# A nanobody against Buchnera MtnN, change by change

Our starting design was a 122-residue nanobody that sat across helices and neighboring loops of its target, the 5'-methylthioadenosine/S-adenosylhomocysteine nucleosidase (MtnN) of Buchnera aphidicola subsp. Baizongia pistaciae.

The target: MKKEIKKNYRIGIIAALQQEVQILFNKLKNYKINKISNITFYIGNIHNIHVVLAKSGVGKVFSGITCALLLQKYKVKFIINIGSAGSLNKNLKPGSIIIPTNVCYHDVNLTAFGYSIGQIKNCPKTFLSNTLMLKLTEKYLFENKIKYQKKLMISGDIFIDTCEKKSLLKKRFPKAIAVDMEAAAIAHVCYQFNIPILIIKSISDSSDINAADNFKYFINLASKNSSLVTINVLQTLFKNTKNILFDNNNRC

The starting nanobody: EVQLLESGGGEVQPGGSLRLSCAASGFTFSSYYMSWYRQAPGKQREWVSTITSGGSTNYAESVKGRFTISRDNAKNTLYLQMSSLRAEDTAVYYCAAHYDLSSGEYTYFDYWGQGTLVTVKP

Predicted structure:
């Protein structure tokens, strides 16, 4: 226990696919690789920040397990979820930057028991991104004239690739601008452990009939954009560590 | 200021050909992935084709084998050569640039010009 306390300022970075982690992996210094089941962990430093980078696999269960291991085995102090997302907003093209303010599931329905669509029992209606981390990220983006969208993002174990699926999600979640398969599960784990989360995504497709093709061709661009924002956020967090990483009273 | 200006549309018989052009200004054209999109009457705008900054190309299944995307970086121009045109290809065609933070420049990614109309007679 005391030896683990001495490693206090680890940042966990999690994405589903190798393309989504590759640029951050290339930036790691003095790294080592651990594998637990099908989950790969890269432990090292980016810009003198201690980072555990994780390739989780796709979907809620893989990302949830990976996040729990980051918190319990590697004792990370906050989580950054990166990668790609499908657009639910006609103004978001592949490459666009999304910094969600909150996330929820789109494939949870406990409304028969009085919960909101997407709400898990004993959880809030949506899981929030950390407010201080959001403000820090927005300052960086604004100062560098980088366009972005913030709003609700939704997650579920369905790749959205038809007009029918997309229209249903827009009807049920009219405030949602993007969809992925991991973020709500990661945020849910962070909520349970009172760990702050920041989510940085880039659009890879429009969640329509061409979504699979677009994903194949835009995943490298989306991964590059989400990774570059993340690298700069890490530098900003390093400069402001006492405002974010040491705030024990604002864990959500 | 970023500008994307589409041209080359018109009316054509089924089986015919057209070449669309998109003149780009206000950004370093060669550094960006570029795409064509189209919007048929009463339908949502849909992706047609993409060419990466490195010249790699991809096409929607509905146009594969009939359309060819290309770029001339010296002229800051994107092209779409359309052949074997069908009635379902009737749409307003738009070009677009995709955000790329590694370029050090940022395009206005919400920009949609007036496009160029392609009409394939029934």
């Amino acid at each position: 226990m005391k030896k683990e306390i001495k490693k206090n300022y680890r940042i966990g970075i999690i994405a589903a696919l190798q393309q989504e982690v590759q640029i951050l992996f290339n930036k790691l210094k003095n790294y080592k690789i651990n594998k637990i089941s099908n989950i790969t962990f890269y432990i090292g430093n980016i810009h003198n920040i201690h980072v555990v980078l994780a390739k989780s696999g796709v979907g809620k269960v893989f990302s949830g397990i990976t996040c729990a291991l980051l918190l319990q085995k590697y004792k990370v102090k906050f989580i950054i979820n990166i990668g790609s997302a499908g657009s639910l907003n006609k103004n978001l093209k592949p490459g666009s930057i999304i910094i969600p303010t909150n996330v929820c599931y789109h494939d949870v329905n406990l409304t028969a028991f009085g919960y909101s669509i997407g709400q898990i029992k004993n959880c809030p209606k949506t899981f929030l991104s950390n407010t201080l981390m959001l403000k820090l990220t927005e300052k960086y983006l604004f100062e560098n004239k980088i366009k972005y969208q913030k709003k609700l993002m939704i997650s579920g174990d369905i790749f959205i690739d038809t007009c029918e699926k997309k229209s249903l999600l827009k009807k049920r979640f009219p405030k949602a601008i993007a969809v992925d398969m991991e973020a709500a599960a990661i945020a849910h784990v962070c909520y349970q452990f009172n760990i702050p989360i920041l989510i940085i995504k880039s659009i890879s497709d429009s969640s329509d009939i061409n979504a699979a093709d677009n994903f194949k061709y835009f995943i490298n661009l989306a991964s590059k954009n989400s990774s570059l924002v993340t690298i700069n956020v890490l530098q900003t967090l390093f400069k402001n560590t006492k405002n974010i990483l040491f705030d024990n009273n604002n864990r959500c | 200021e970023v500008q994307l200006l589409e041209s080359g549309g018109g009316e054509v018989q089924p089986g015919g050909s057209l070449r669309l052009s998109c003149a780009a200004s206000g950004f370093t054209f060669s550094s960006y992935y570029m795409s064509w999109y189209r919007q048929a009457p009463g339908k949502q705008r849909e992706w047609v084709s993409t060419i990466t900054s490195g010249g790699s190309t991809n096409y929607a299944e509905s146009v594969k084998g009939r359309f060819t995307i290309s770029r001339d970086n010296a002229k800051n121009t994107l092209y779409l050569q359309m052949s074997s045109l069908r009635a379902e290809d009737t749409a307003v065609y738009y070009c677009a640039a995709h955000y790329d933070l590694s370029s050090g420049e940022y395009t206005y990614f919400d920009y949609w010009g007036q496009g160029t109309l392609v009409t394939v007679k029934p």

Numbering is sequential along each chain, with no antibody scheme. The structures and binding effects were all computed, and none was tested experimentally.

The binder's Y33, T50 and N58 lay against a patch formed by target Y217, F218 and L221. CDR3 did much of the rest: H98 met target P94, D100 paired with target K224, and L101 rested on target I146 and L228.

## Round 1: A97T, T107Y, Y108L

Predicted affinity with A97T, T107Y and Y108L was probably compromised, so the starting design remained the current lead. Y108 had leaned on target K147, whereas leucine found no lasting partner. The new Y107 only grazed target K145, and position 97 still just brushed target K93. Losing the K147 contact may have mattered.

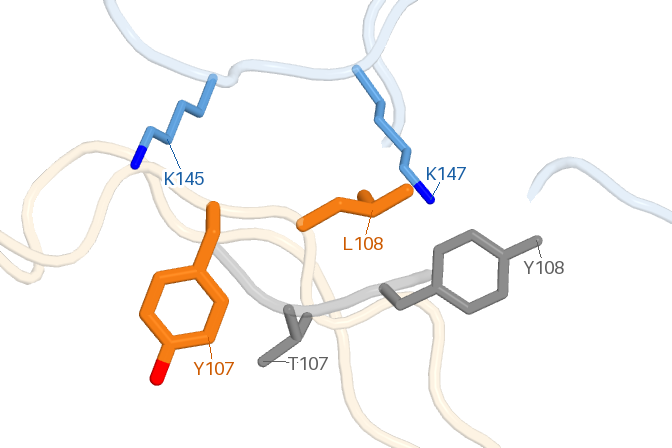
Y108L and T107Y near target K145 and K147, with old side chains gray, new ones orange and target residues blue. Here and below, any dashes link polar atoms that lie close in one sampled model; the description keeps to bonds found in a majority of the models.

## Round 2: T107Y, Y108D

Swapping in T107Y and Y108D gave a stronger predicted binder, which became the current lead. Position 107 made no steady contact before or after. Aspartate at 108 kept the packing against target K147 and added a salt bridge, so a negative charge plausibly suited this lysine.

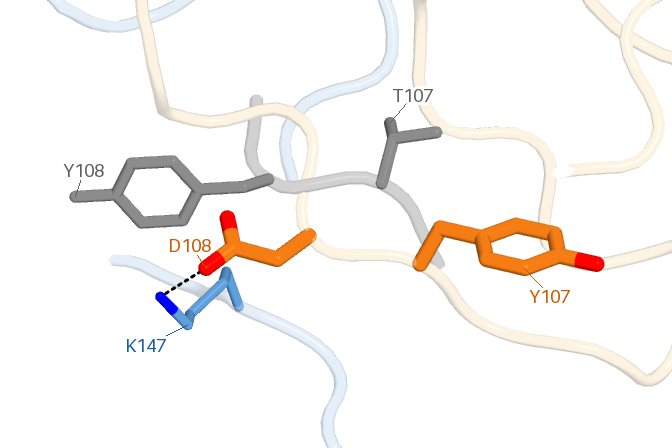
Y108D and T107Y with target K147.

## Round 3: A97T, S102D

For the A97T, S102D variant, modeled binding deteriorated, and both changes were dropped. T97 gained a backbone hydrogen bond to target K93. You might expect D102 to pair with target K224, but it lost serine's hydrogen bond and merely lay against K224 and L228. A charge beside that leucine may have been costly.

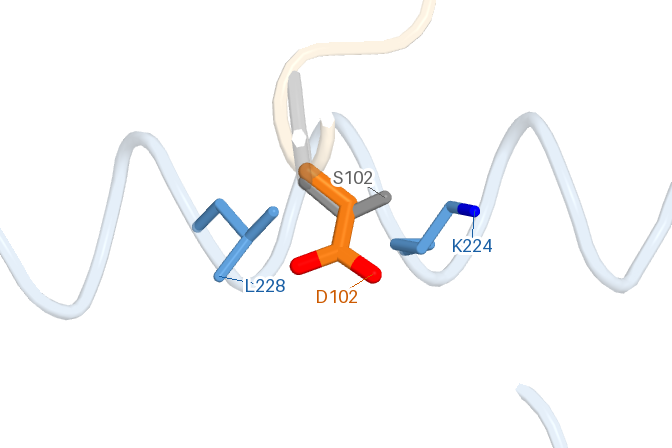
S102D with target K224 and L228.

## Round 4: Y33F, T50V, H98Y, D100W

Together, Y33F, T50V, H98Y and D100W were predicted to be highly unfavorable for binding and were discarded. No reliable pose emerged, so we know only the old contacts. Y33 and T50 had covered the patch around target F218, H98 had hydrogen-bonded to the backbone of target P94, and D100 had paired with target K224. Added bulk or the lost charge could have been responsible.

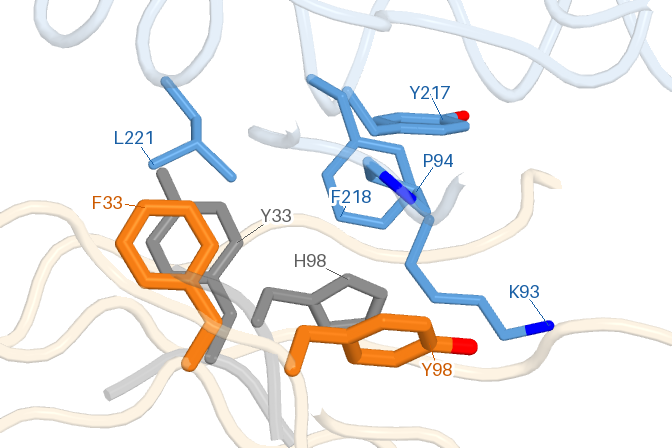
Y33F and H98Y with target K93, P94, Y217, F218 and L221.

## Round 5: T50V, T52Y, A97T

Placed in the current lead, T50V, T52Y and A97T shifted predicted binding sharply for the worse and were left behind. Again the pose was uncertain. T50 and T52 had both sat against target Y217, with A97 just brushing target K93. Perhaps tyrosine was too large for position 52.

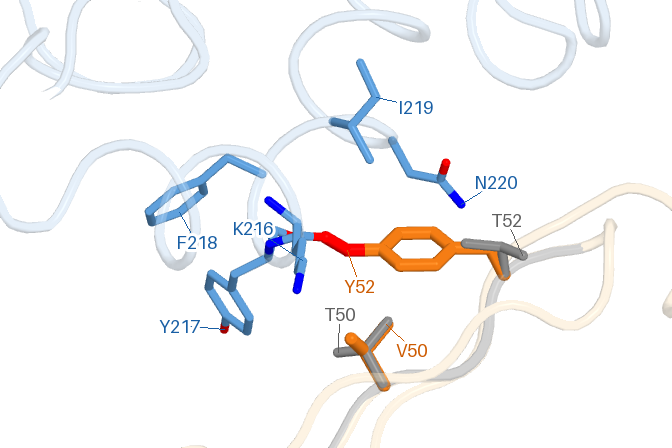
T52Y and T50V near target Y217 and F218, with the old binder laid onto the new pose.

## Round 6: T50V, T52S, Y106V, F109Y

The computed affinity of the T50V, T52S, Y106V, F109Y variant came out ahead, making it the current lead. V50 kept its contacts with target Y217 and F218, a natural setting for a nonpolar side chain, which suggests valine alone did not explain the previous two results. S52 retained a backbone hydrogen bond to Y217, while position 106 moved from target N144 and I146 to K145.

Y109, with its added hydroxyl, gained packing against target S96 and K147 and a hydrogen bond to the K147 backbone. That is an attractive explanation, but the four changes were scored only as a set.

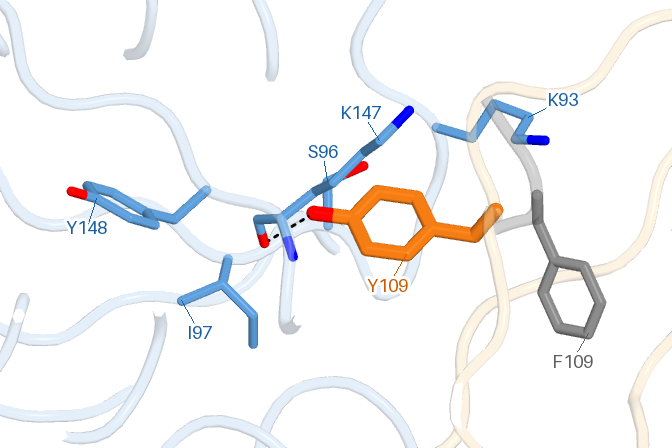
F109Y with target K93, S96, I97, K147 and Y148.

## Round 7: A96T

Predicted affinity with A96T was essentially unaltered, and alanine stayed. Threonine kept the packing on target K93 and added a hydrogen bond. Elsewhere, binder D108 lost its salt bridge and binder W112 left K93, so gains and losses may have canceled.

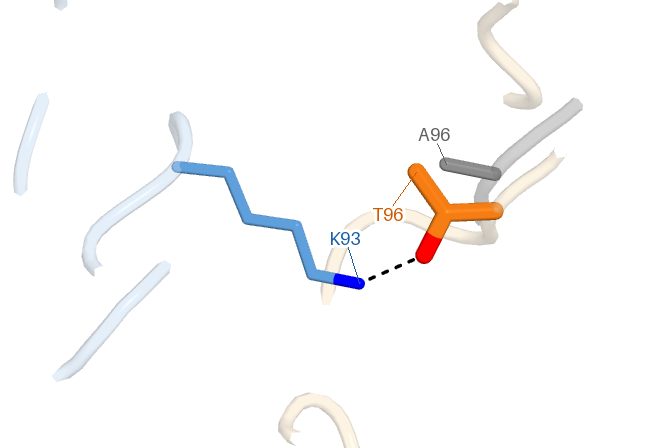
A96T with target K93.

## Round 8: S56N, A97S

With S56N and A97S swapped in, the design was expected to bind much like the current lead, which stood. Before and after, position 56 bonded to target Y217 and position 97 to target K93 through the binder's backbone, which may explain the indifference to side chains.

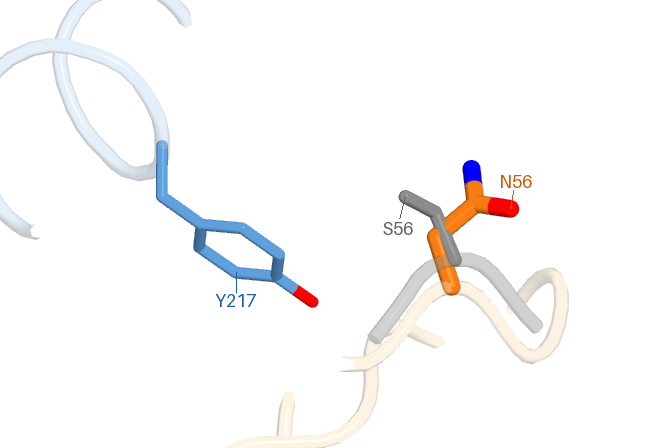
S56N with target Y217.

## Round 9: S53T, A97S

For the S53T, A97S variant, modeled binding improved slightly, and both changes were carried forward. Position 53 still had no stable partner, and S97 kept the backbone bond to target K93. Binder S102 even lost its hydrogen bond to target K224. The contacts did not explain this gain.

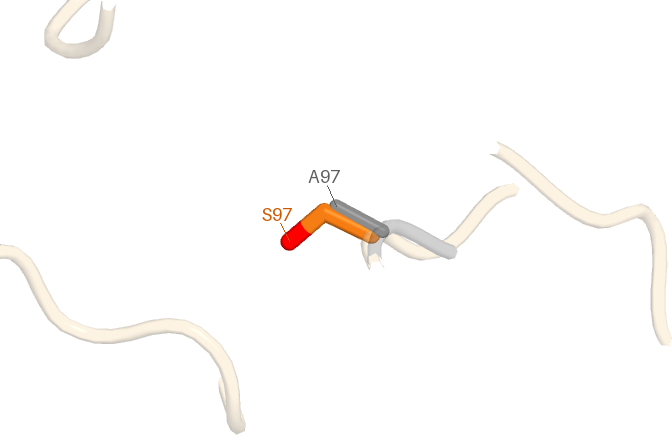
A97S, with no target residue close enough to be drawn.

## Round 10: S52M, S56I, Y109Q

S52M, S56I and Y109Q were unfavorable for predicted binding and were not kept. Positions 52 and 56 both lost their backbone bonds to target Y217, although methionine lay against it. Q109 hydrogen-bonded to the backbone of target I97 and K147 but lacked tyrosine's packing on K147. Either site could have contributed.

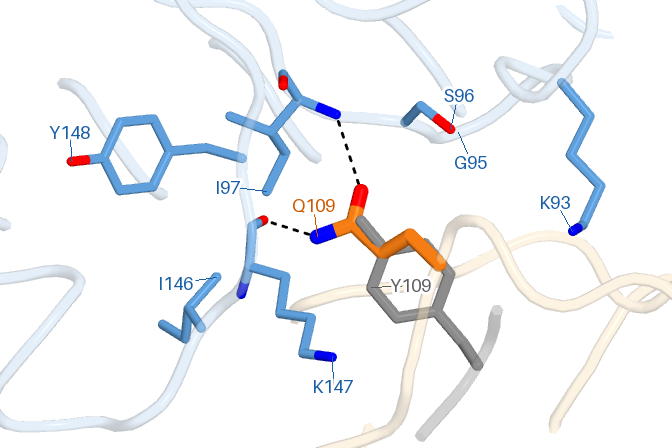
Y109Q with target residues including K93, I97 and K147.

## Round 11: T53S, A96T, E105D

Placed in the current lead, T53S, A96T and E105D left computed binding about where it was, and were set aside. Positions 53 and 105 had no steady contacts in either form. T96 again hydrogen-bonded to target K93, and again binder D108 lost its salt bridge.

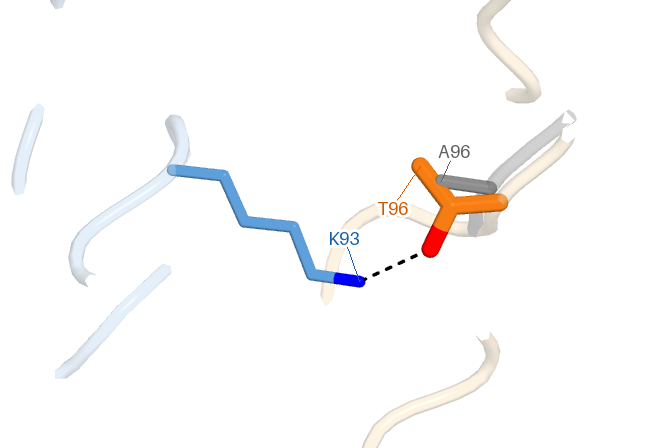
A96T beside target K93.

## Round 12: T53S, S56N, A96T

The predicted affinity of the T53S, S56N, A96T variant came out about even, so the current lead held. Position 53 stayed free, and N56 kept the backbone bond to target Y217. T96 bonded to target K93, but binder Y37 and W112 lost touch with that lysine, possibly an even trade.

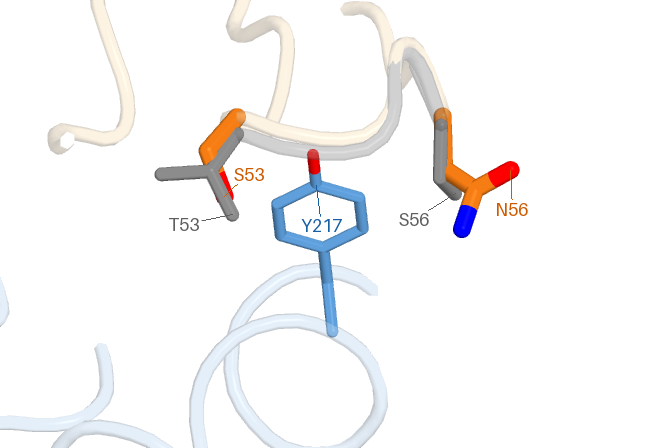
S56N and T53S with target Y217.

## Round 13: S56I

Modeled affinity with S56I was about the same, and serine stayed. Isoleucine preserved the backbone bond to target Y217. Think back to round 10: this tolerance points toward S52M, Y109Q or the combination as the trouble there.

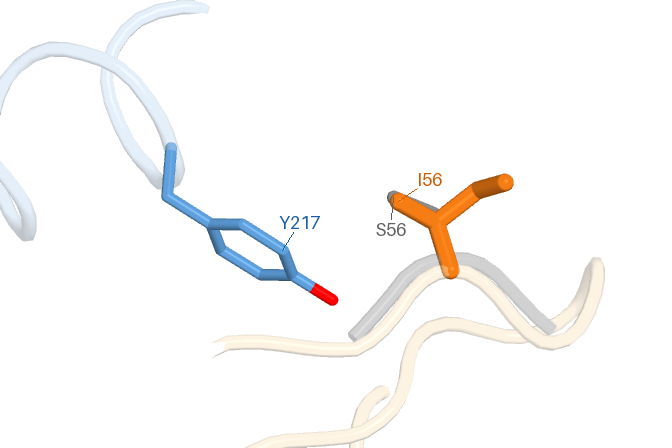
S56I with target Y217.

## Round 14: T53S, A96T, S103T

Swapping in T53S, A96T and S103T gave predicted binding much like that of the current lead, which was retained. Positions 53 and 103 remained without steady partners. T96 made its hydrogen bond to target K93, perhaps offset by binder Y109 losing its hold on target K147.

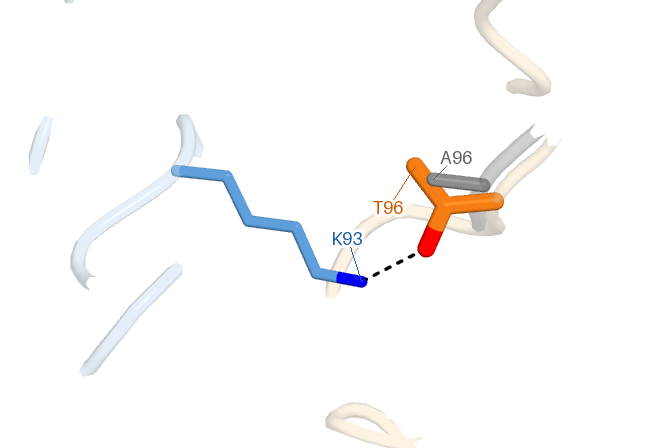
A96T next to target K93.

## The final design

The best design came from round 9 and carried T50V, T52S, S53T, A97S, Y106V, T107Y, Y108D and F109Y. It was predicted to bind far better than the start, with a confidently modeled interface.

Its sequence: EVQLLESGGGEVQPGGSLRLSCAASGFTFSSYYMSWYRQAPGKQREWVSVISTGGSTNYAESVKGRFTISRDNAKNTLYLQMSSLRAEDTAVYYCASHYDLSSGEVYDYDYWGQGTLVTVKP

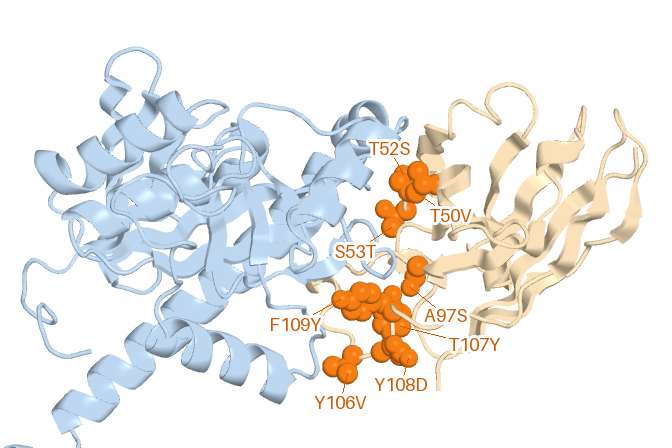
The final complex, with the target pale blue, the binder pale orange and side chains that differ from the start as orange spheres.

So what did this target want? Over target Y217, F218 and L221, the predictions favored a binder with tyrosine at 33 and compact residues at 50 and 52. The favored designs all kept a CDR3 core: H98 on target P94, acidic D100 at target K224, and hydrophobic L101 against target I146 and L228, with backbone bonds from 99 and 101 to target N225. At target K147, they favored an acid at 108 and a hydrogen-bonding aromatic at 109, although some variants lost one or the other's contacts without a clear penalty.

Binder position 56 was permissive, and an extra hydrogen bond from 96 brought no predicted gain. The things to avoid, each seen only alongside other changes, were large side chains at 52, 98 or 100, aspartate at 102, glutamine at 109 and, less certainly, leucine at 108.